Scientist: The target is the archaeal large ribosomal subunit protein uL23, with this sequence: MKRTIILEKVKATEKVVRQIETENVLVFVVDRSISKPEIKKEVENVFDVEVQKVRTHTSKNKKIAYVKLKPEFVAADVATKLGVI

The starting binder is a nanobody, numbered sequentially like the target: QVQLVETGGGLVQPGGSLRLSCTASGFTFSEKFMNWVRQAPGKGLEWLSLINPLDGSTSYADSVKGRFTISRDNAKNTLYLQMNSLQPDDTAVYFCARVSFTRGSGSAVGAKHWGQGTQVTVSS

Structure prediction before any mutation:
């Protein structure tokens, strides 16, 4: 059964901007049921990047995904194209 | 087997309009950021516009903002560039491309997988 994964962008606060720039991390909201491997695959597919690590934090009915890109990719450039920063 | 084919270029007088098309195959078009870029005679590549696959939002270079409109039709795997108020300085080969986020491309045109381009000539 095909699962639809929605990567909801998060408006950048100063803290989020610092994480993007210093940790090479993107931040998304996803549905609570979406797993780390699914997040990794979706991000790699949509952005044509390679993901190094996914961390998640669940709040209420939503999951916040912190997606670290491999060094050859630039999270800040992705965030700029998304209009987050 | 990624393939992008640009069409719709031609000769047009100043002030005229053209609509470029880019037909995509070999990848899931609806899921990808897409760019238009151009190369004028004797010049480097110039980024023009992109379209975001997540929310459909668009961005434009200052040189074309207000005159060019990027759009896409995911059912037809086709990207469009509507160009209005064309001027001689818009003369170039126009390419559609997938966006690249690889380090080292961020200060230049961030694009990968290019079509062969379509020539646009603006001359009276």
């Amino acid at each position: 059964m095909k699962r639809t994964i929605i990567l909801e962008k998060v408006k950048a606060t100063e803290k989020v901007v610092r994480q993007i720039e210093t940790e090479n991390v993107l931040v998304f909201v996803v549905d609570r049921s979406i797993s780390k491997p699914e997040i990794k695959k979706e991000v790699e597919n949509v952005f044509d990047v390679e993901v190094q690590k996914v961390r998640t934090h669940t709040s209420k009915n939503k999951k916040i995904a912190y997606v670290k890109l491999k060094p050859e990719f630039v999270a800040a450039d992705v965030a700029t194209k998304l209009g987050v920063i | 087997q990624v393939q992008l084919v640009e069409t719709g270029g031609g000769l047009v007088q100043p002030g005229g309009s053209l609509r470029l098309s880019c037909t995509a195959s070999g990848f899931t078009f609806s899921e990808k950021f897409m760019n238009w870029v151009r190369q004028a005679p004797g010049k480097g590549l110039e980024w023009l516009s992109l379209i975001n696959p997540l929310d459909g939002s668009t961005s434009y270079a200052d040189s074309v903002k207000g005159r060019f409109t990027i759009s896409r039709d995911n059912a037809k795997n086709t990207l469009y560039l509507q160009m209005n108020s064309l001027q001689p300085d818009d003369t170039a080969v126009y390419f559609c491309a997938r966006v690249s986020f690889t380090r080292g491309s961020g200060s230049a045109v961030g694009a990968k997988h290019w079509g062969q381009g379509t020539q646009v000539t603006v001359s009276s």

Where does it sit?

Colleague: All structures here are predicted, and the binding outcomes are computed from them, not measured. The nanobody covers a hydrophobic patch around target Val46, Phe47, Val78 and Leu82, using Phe33 in CDR1, Leu54 in CDR2 and Phe101 in CDR3. Binder Lys32, Arg98 and Lys112 form salt bridges with target Asp48, and binder Asp55 pairs with target Lys9.

Scientist: What does K32Y+F101M+R103M do?

Colleague: Predicted affinity falls. Binder Lys32 bonded to target Asn45 and Asp48, Phe101 lay on the patch, and Arg103 hydrogen-bonded to the target backbone at Pro71 and Glu72. This design cannot be placed reliably, so its contacts are unknown and no single change takes the blame.

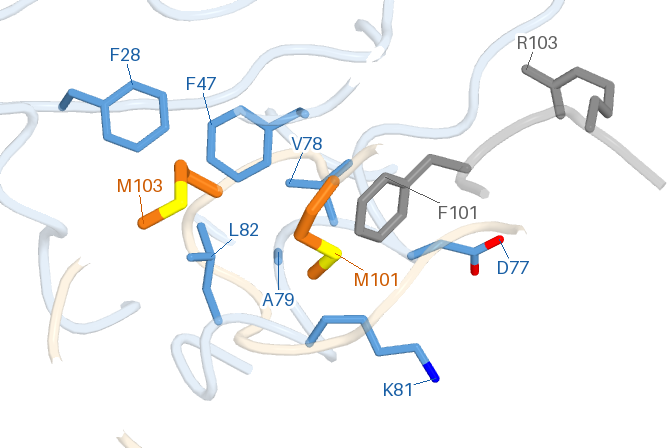
F101M and R103M laid onto the earlier pose, with old side chains gray, new ones orange and target residues, including Phe47, Val78 and Lys81, blue. In every panel, a dashed line is a polar contact in that particular model; some don't hold up in repeat predictions, and the text doesn't count them.

Scientist: And E31N+F101R+R103W, again from the start?

Colleague: It is computed to be unfavorable. Besides those two CDR3 positions, it alters binder Glu31, which hydrogen-bonded to target Asn45. Burying arginine's charge in a hydrophobic patch could be costly, but there is no dependable pose to confirm that.

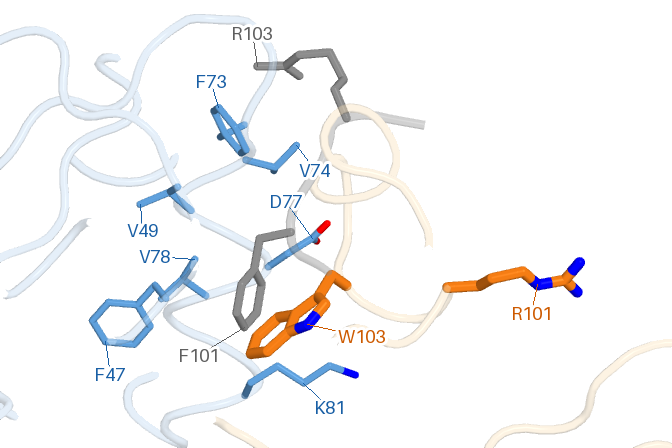
F101R and R103W laid onto the earlier pose, with target Phe47, Val74 and Asp77.

Scientist: What about L54R alone?

Colleague: Predicted affinity is lower. Binder Leu54 rested against target Val46, and with arginine the placement becomes uncertain. This spot probably prefers a nonpolar side chain.

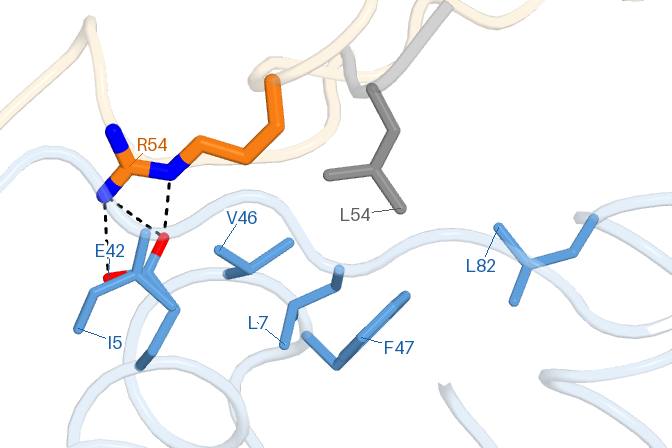
L54R with target Leu7, Val46, Phe47 and Leu82.

Scientist: How does F29V fare?

Colleague: Predicted affinity rises, making this the running best. Neither side chain at binder position 29 keeps contact with the target, and binder Lys32 stops packing against target Asp48. The contacts don't explain the gain.

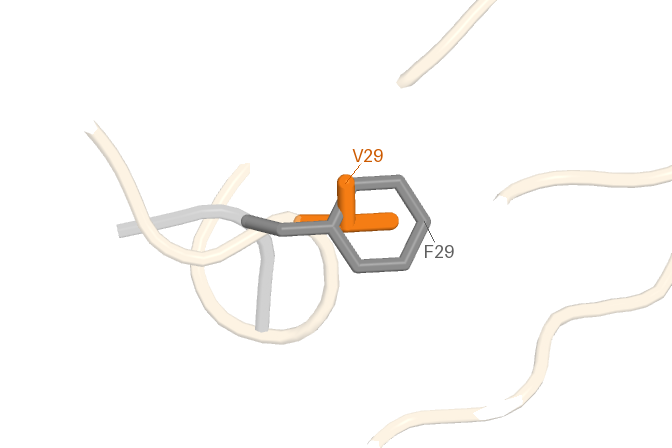
F29V, with no target residue near enough to draw.

Scientist: From there, what about V29F+G104D+V109I?

Colleague: Predicted affinity falls, so Val29 stays. None of the replaced residues consistently touched the target, and the new pose is unreliable. Undoing the previous gain may contribute, but the changes aren't separated.

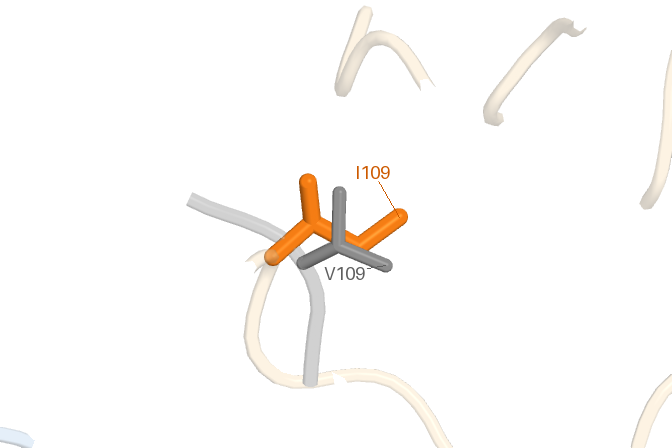
V109I, with no target residue in drawing range.

Scientist: What happens with S107K?

Colleague: Predicted affinity is about the same, and Ser107 is kept. It had a backbone hydrogen bond with target Lys81, whereas the new lysine finds no lasting partner, so that bond seems dispensable here.

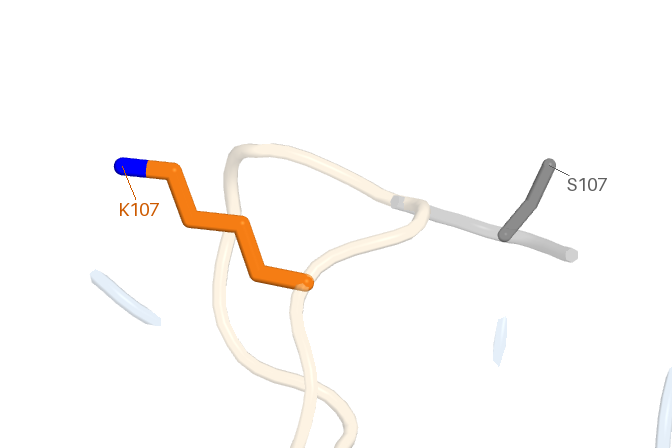
S107K, with the old binder laid onto the new pose and no target residue nearby.

Scientist: And R98H?

Colleague: The change is computed to be unfavorable. Binder Arg98's salt bridge with target Asp48 becomes a hydrogen bond. Histidine is shorter and mostly neutral, which suggests that charge or reach matters here.

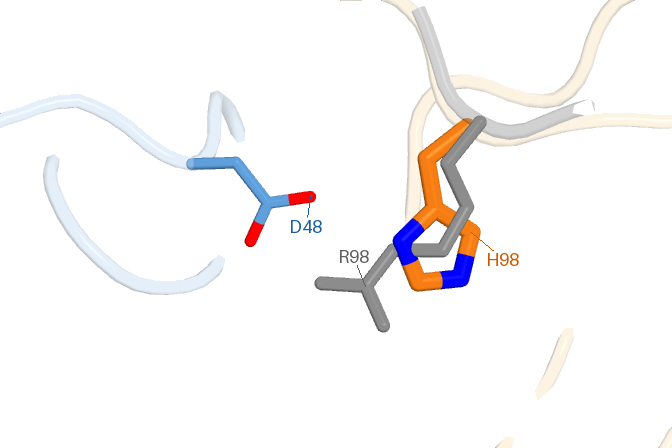
R98H beside target Asp48.

Scientist: What comes of E31L+V99P+K112N?

Colleague: Predicted affinity is higher, and this becomes the running best. Binder Glu31, by now paired with target Lys2, gives way to a leucine lying against target Arg3 and Ile5. Binder Val99 grazed target Asp48, while proline makes no persistent contact. Binder Asn112 only brushes Asp48, giving up lysine's salt bridge, and binder Lys32 loses a hydrogen bond to target Asn45. New nonpolar packing or a stiffer CDR3 might outweigh those losses, but no change is isolated.

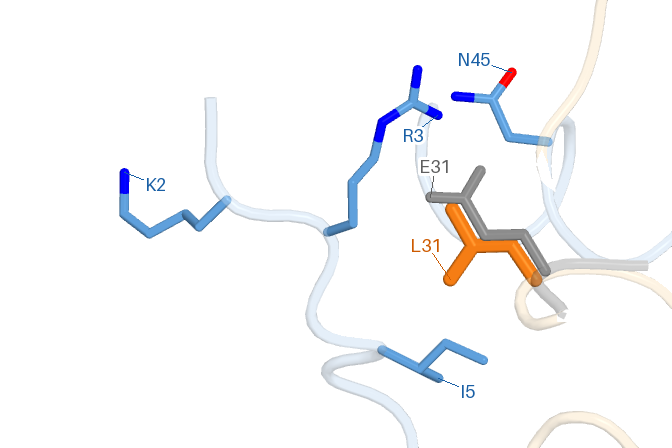
E31L with target Lys2, Arg3, Ile5 and Asn45.

Scientist: What does L31R do to that design?

Colleague: Predicted affinity is essentially unchanged, so the running best stands. Packing against target Arg3 and Ile5 is exchanged for a salt bridge with target Glu42, apparently an even trade.

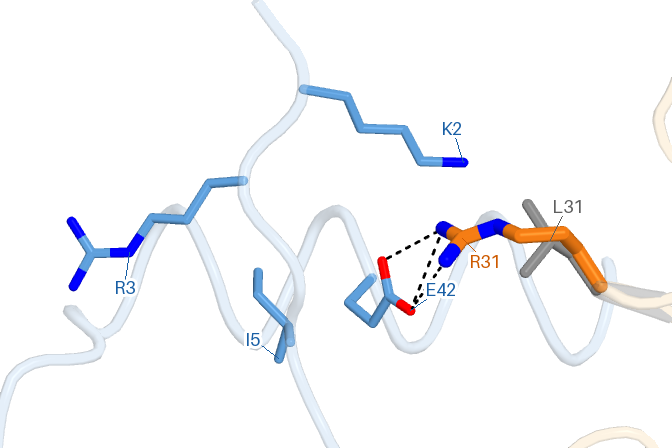
L31R with target Arg3, Ile5 and Glu42.

Scientist: And G104D by itself?

Colleague: Predicted affinity holds level, and the change isn't kept. Neither glycine nor aspartate engages the target steadily. Elsewhere, binder Leu54 and Thr102 settle against target Phe47 and Phe73 respectively, without evident benefit.

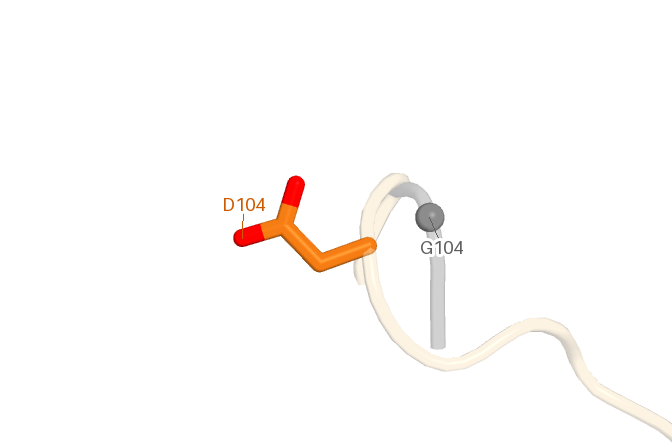
G104D, with no target residue close enough to show.

Scientist: How about L31R+T102S+G106P?

Colleague: It is computed to be favorable and becomes the running best. Binder Arg31 again trades leucine's packing for the bridge to target Glu42. Binder Ser102 skims target Glu72 and Phe73 as threonine did, plus Val74, and binder Leu54 gains target Phe47. Binder Pro106, like the glycine before it, has no stable contact, though it may restrain the loop. Since L31R alone was neutral, the gain probably needs the other changes or their combination.

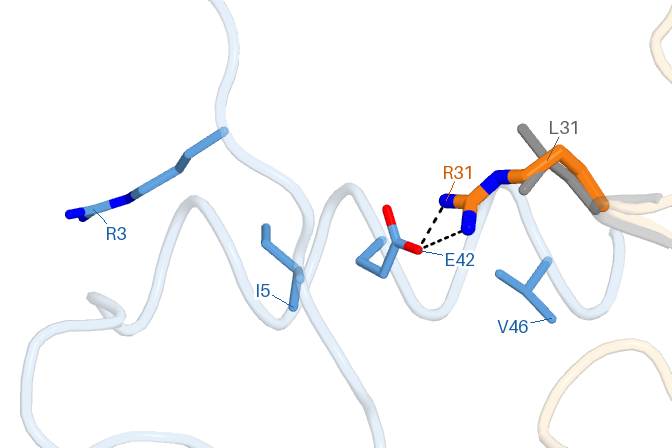
L31R with target Arg3, Ile5, Glu42 and Val46.

Scientist: What follows from R31E+G110R+N112K?

Colleague: Predicted affinity falls sharply. Binder Arg110 gains a salt bridge to target Asp77 where glycine had no contact, and Lys112 recovers the one to target Asp48. But binder Glu31 loses the bridge to target Glu42, which may repel it, and merely grazes target Val46. Binder Pro53, Leu54 and Ser107 also lose their contacts with target Val46, Phe47 and Lys81 respectively. Added salt bridges need not compensate for a disturbed interface.

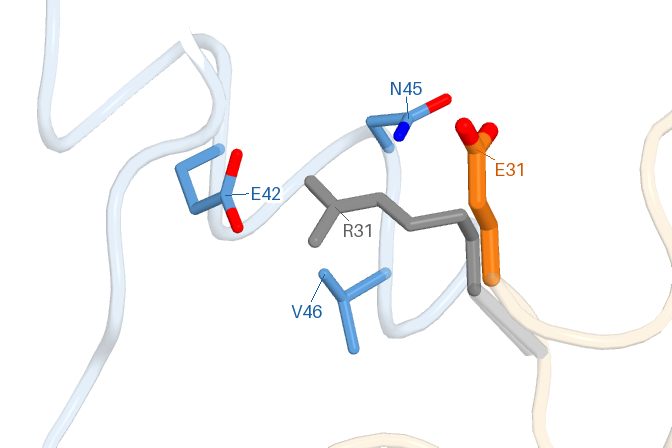
R31E with target Glu42, Asn45 and Val46.

Scientist: And S102T?

Colleague: Predicted affinity hardly moves, so Ser102 stays. Either residue lightly touches target Glu72, Phe73 and Val74. T102S was therefore probably not the source of the earlier gain, leaving Pro106, perhaps with Arg31, as the likelier cause.

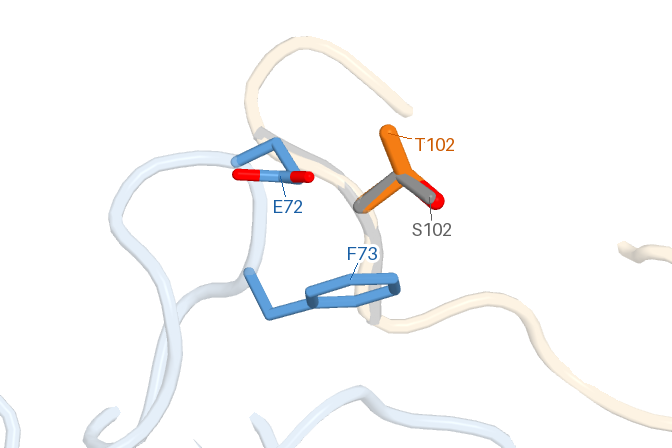
S102T beside target Glu72 and Phe73.

Scientist: What about F33Y+N52F+R103W?

Colleague: Predicted affinity is far lower. Binder Phe33 sat against target Phe47, Lys81 and Leu82, binder Asn52 just reached target Lys9, Lys81 and Leu82, and binder Arg103 bonded to the target backbone from Pro71 to Phe73. An added hydroxyl and bulky rings could crowd this surface or cost hydrogen bonds, but no trustworthy pose shows which.

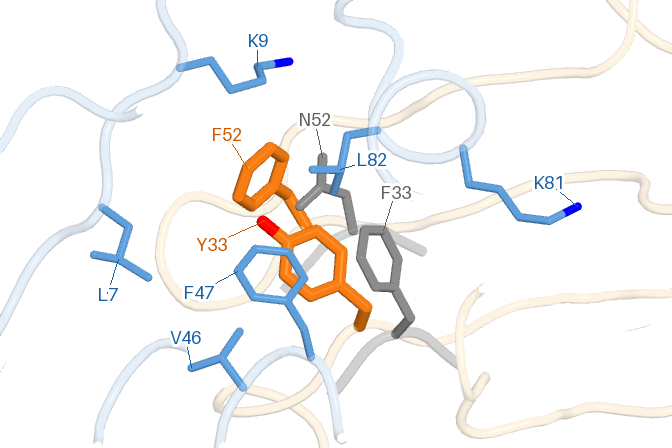
F33Y and N52F with target Lys9, Phe47, Lys81 and Leu82.

Scientist: How does R31N compare?

Colleague: Predicted affinity falls. The bridge to target Glu42 disappears, leaving a glancing contact with target Val46. Short, neutral asparagine seems to supply neither arginine's charge pairing nor leucine's packing.

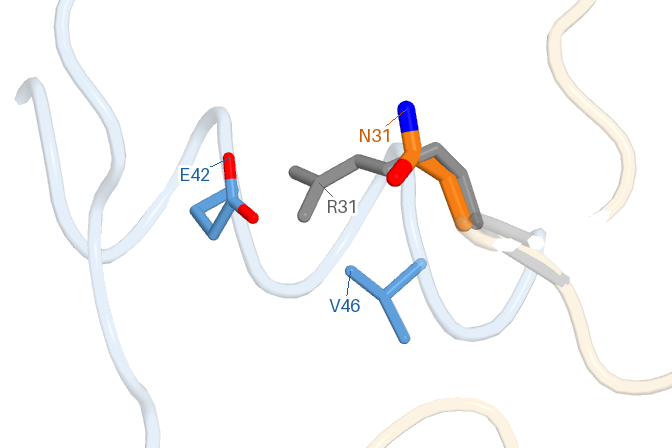
R31N with target Glu42 and Val46.

Scientist: And N52W?

Colleague: It is computed to be strongly unfavorable. Where asparagine made only light contact, tryptophan presses against target Leu7, Lys9 and Leu82. Binder Phe33 shifts from target Lys81 toward Val46, and binder Ser107 and Ala108 gain contacts with target Asp77 and Lys81. However, binder Leu54 loses target Leu7 and Phe47. The large ring may be displacing neighbors that fitted better.

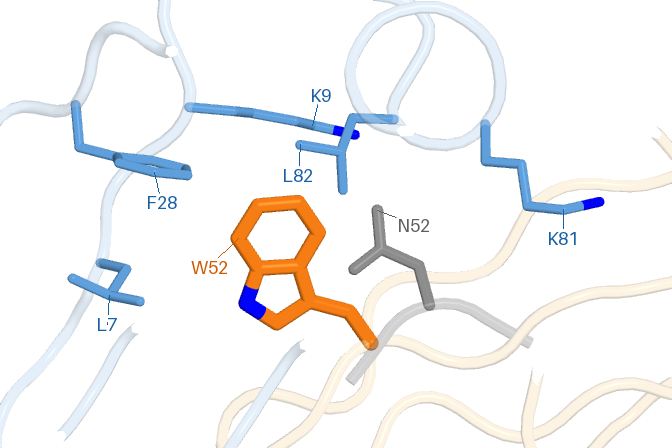
N52W with target Leu7, Lys9 and Leu82.

Scientist: What does F101Y+S107Q+A108N give?

Colleague: Predicted affinity is lower. Binder Tyr101 keeps phenylalanine's contacts. Binder Gln107 loses the backbone bond with target Lys81 and only brushes Asp77, while binder Asn108 hydrogen-bonds to Lys81, which alanine scarcely reached. Binder Leu54 leaves target Phe47 and Leu82 for Val46, which gains binder Phe33 but loses Pro53. That rearrangement, or a hydroxyl in nonpolar surroundings, could be the cost.

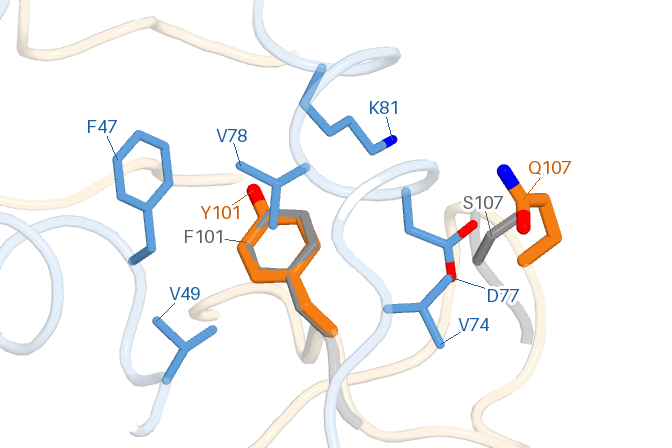
F101Y and S107Q with target Phe47, Val49, Asp77 and Lys81.

Scientist: And F101V?

Colleague: Predicted affinity rises, and the change is kept. Binder Val101 retains the backbone hydrogen bond with target Val74 and the packing against target Asp77, Val78 and Lys81, but no longer reaches Phe47 or Val49. Lost contacts don't explain a gain, though a compact, branched side chain may suit the backbone pairing.

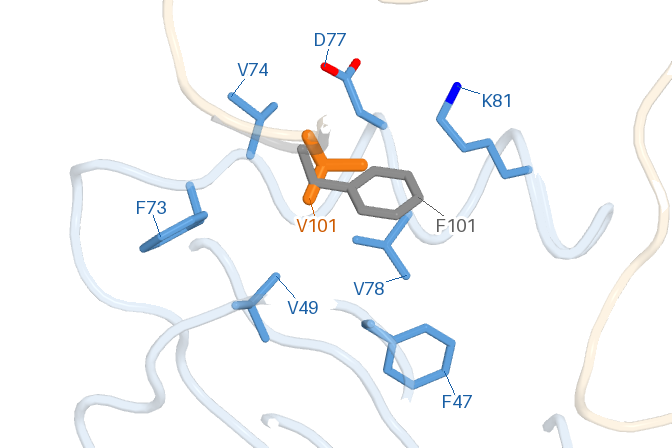
F101V with target Phe47, Val74, Asp77, Val78 and Lys81.

Scientist: Which design is best overall?

Colleague: That one, whose predicted affinity is far higher than the start's and whose interface is modelled with confidence. It carries F29V+E31R+V99P+F101V+T102S+G106P+K112N, and its sequence is: QVQLVETGGGLVQPGGSLRLSCTASGFTVSRKFMNWVRQAPGKGLEWLSLINPLDGSTSYADSVKGRFTISRDNAKNTLYLQMNSLQPDDTAVYFCARPSVSRGSPSAVGANHWGQGTQVTVSS

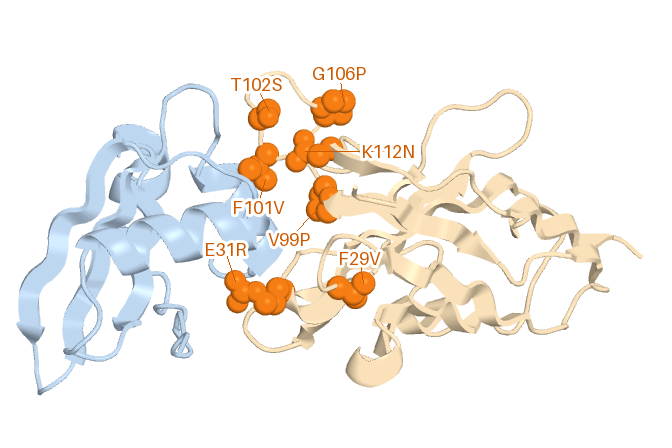
The final complex, with the target pale blue, the binder pale orange and side chains that differ from the start as orange spheres.

Scientist: So what does this target want from a binder?

Colleague: The predictions favor a nonpolar center that isn't overfilled. Binder Phe33, Pro53 and Leu54 cover target Leu7, Val46, Phe47 and Leu82, while binder Leu50, Pro99 and Val101 lie against target Lys81. Valine is preferred to phenylalanine at binder position 101, whose backbone, with that of Arg103, pairs with the target loop at Val74 and Glu72.

Around that center, they favor complementary charges: binder Lys32 and Arg98 for target Asp48, and binder Asp55 for target Lys9. Binder position 31 does well with arginine reaching target Glu42, although leucine matched it in an earlier design. Val29 is favored, and Pro106 may help, without steady target contact.

They disfavor arginine at binder position 54, tryptophan at 52, histidine at 98 and asparagine at 31. Replacing Arg103 also looks risky, though it was only changed alongside other residues. New contacts appear to be worth little when they pull binder Leu54 off the hydrophobic patch.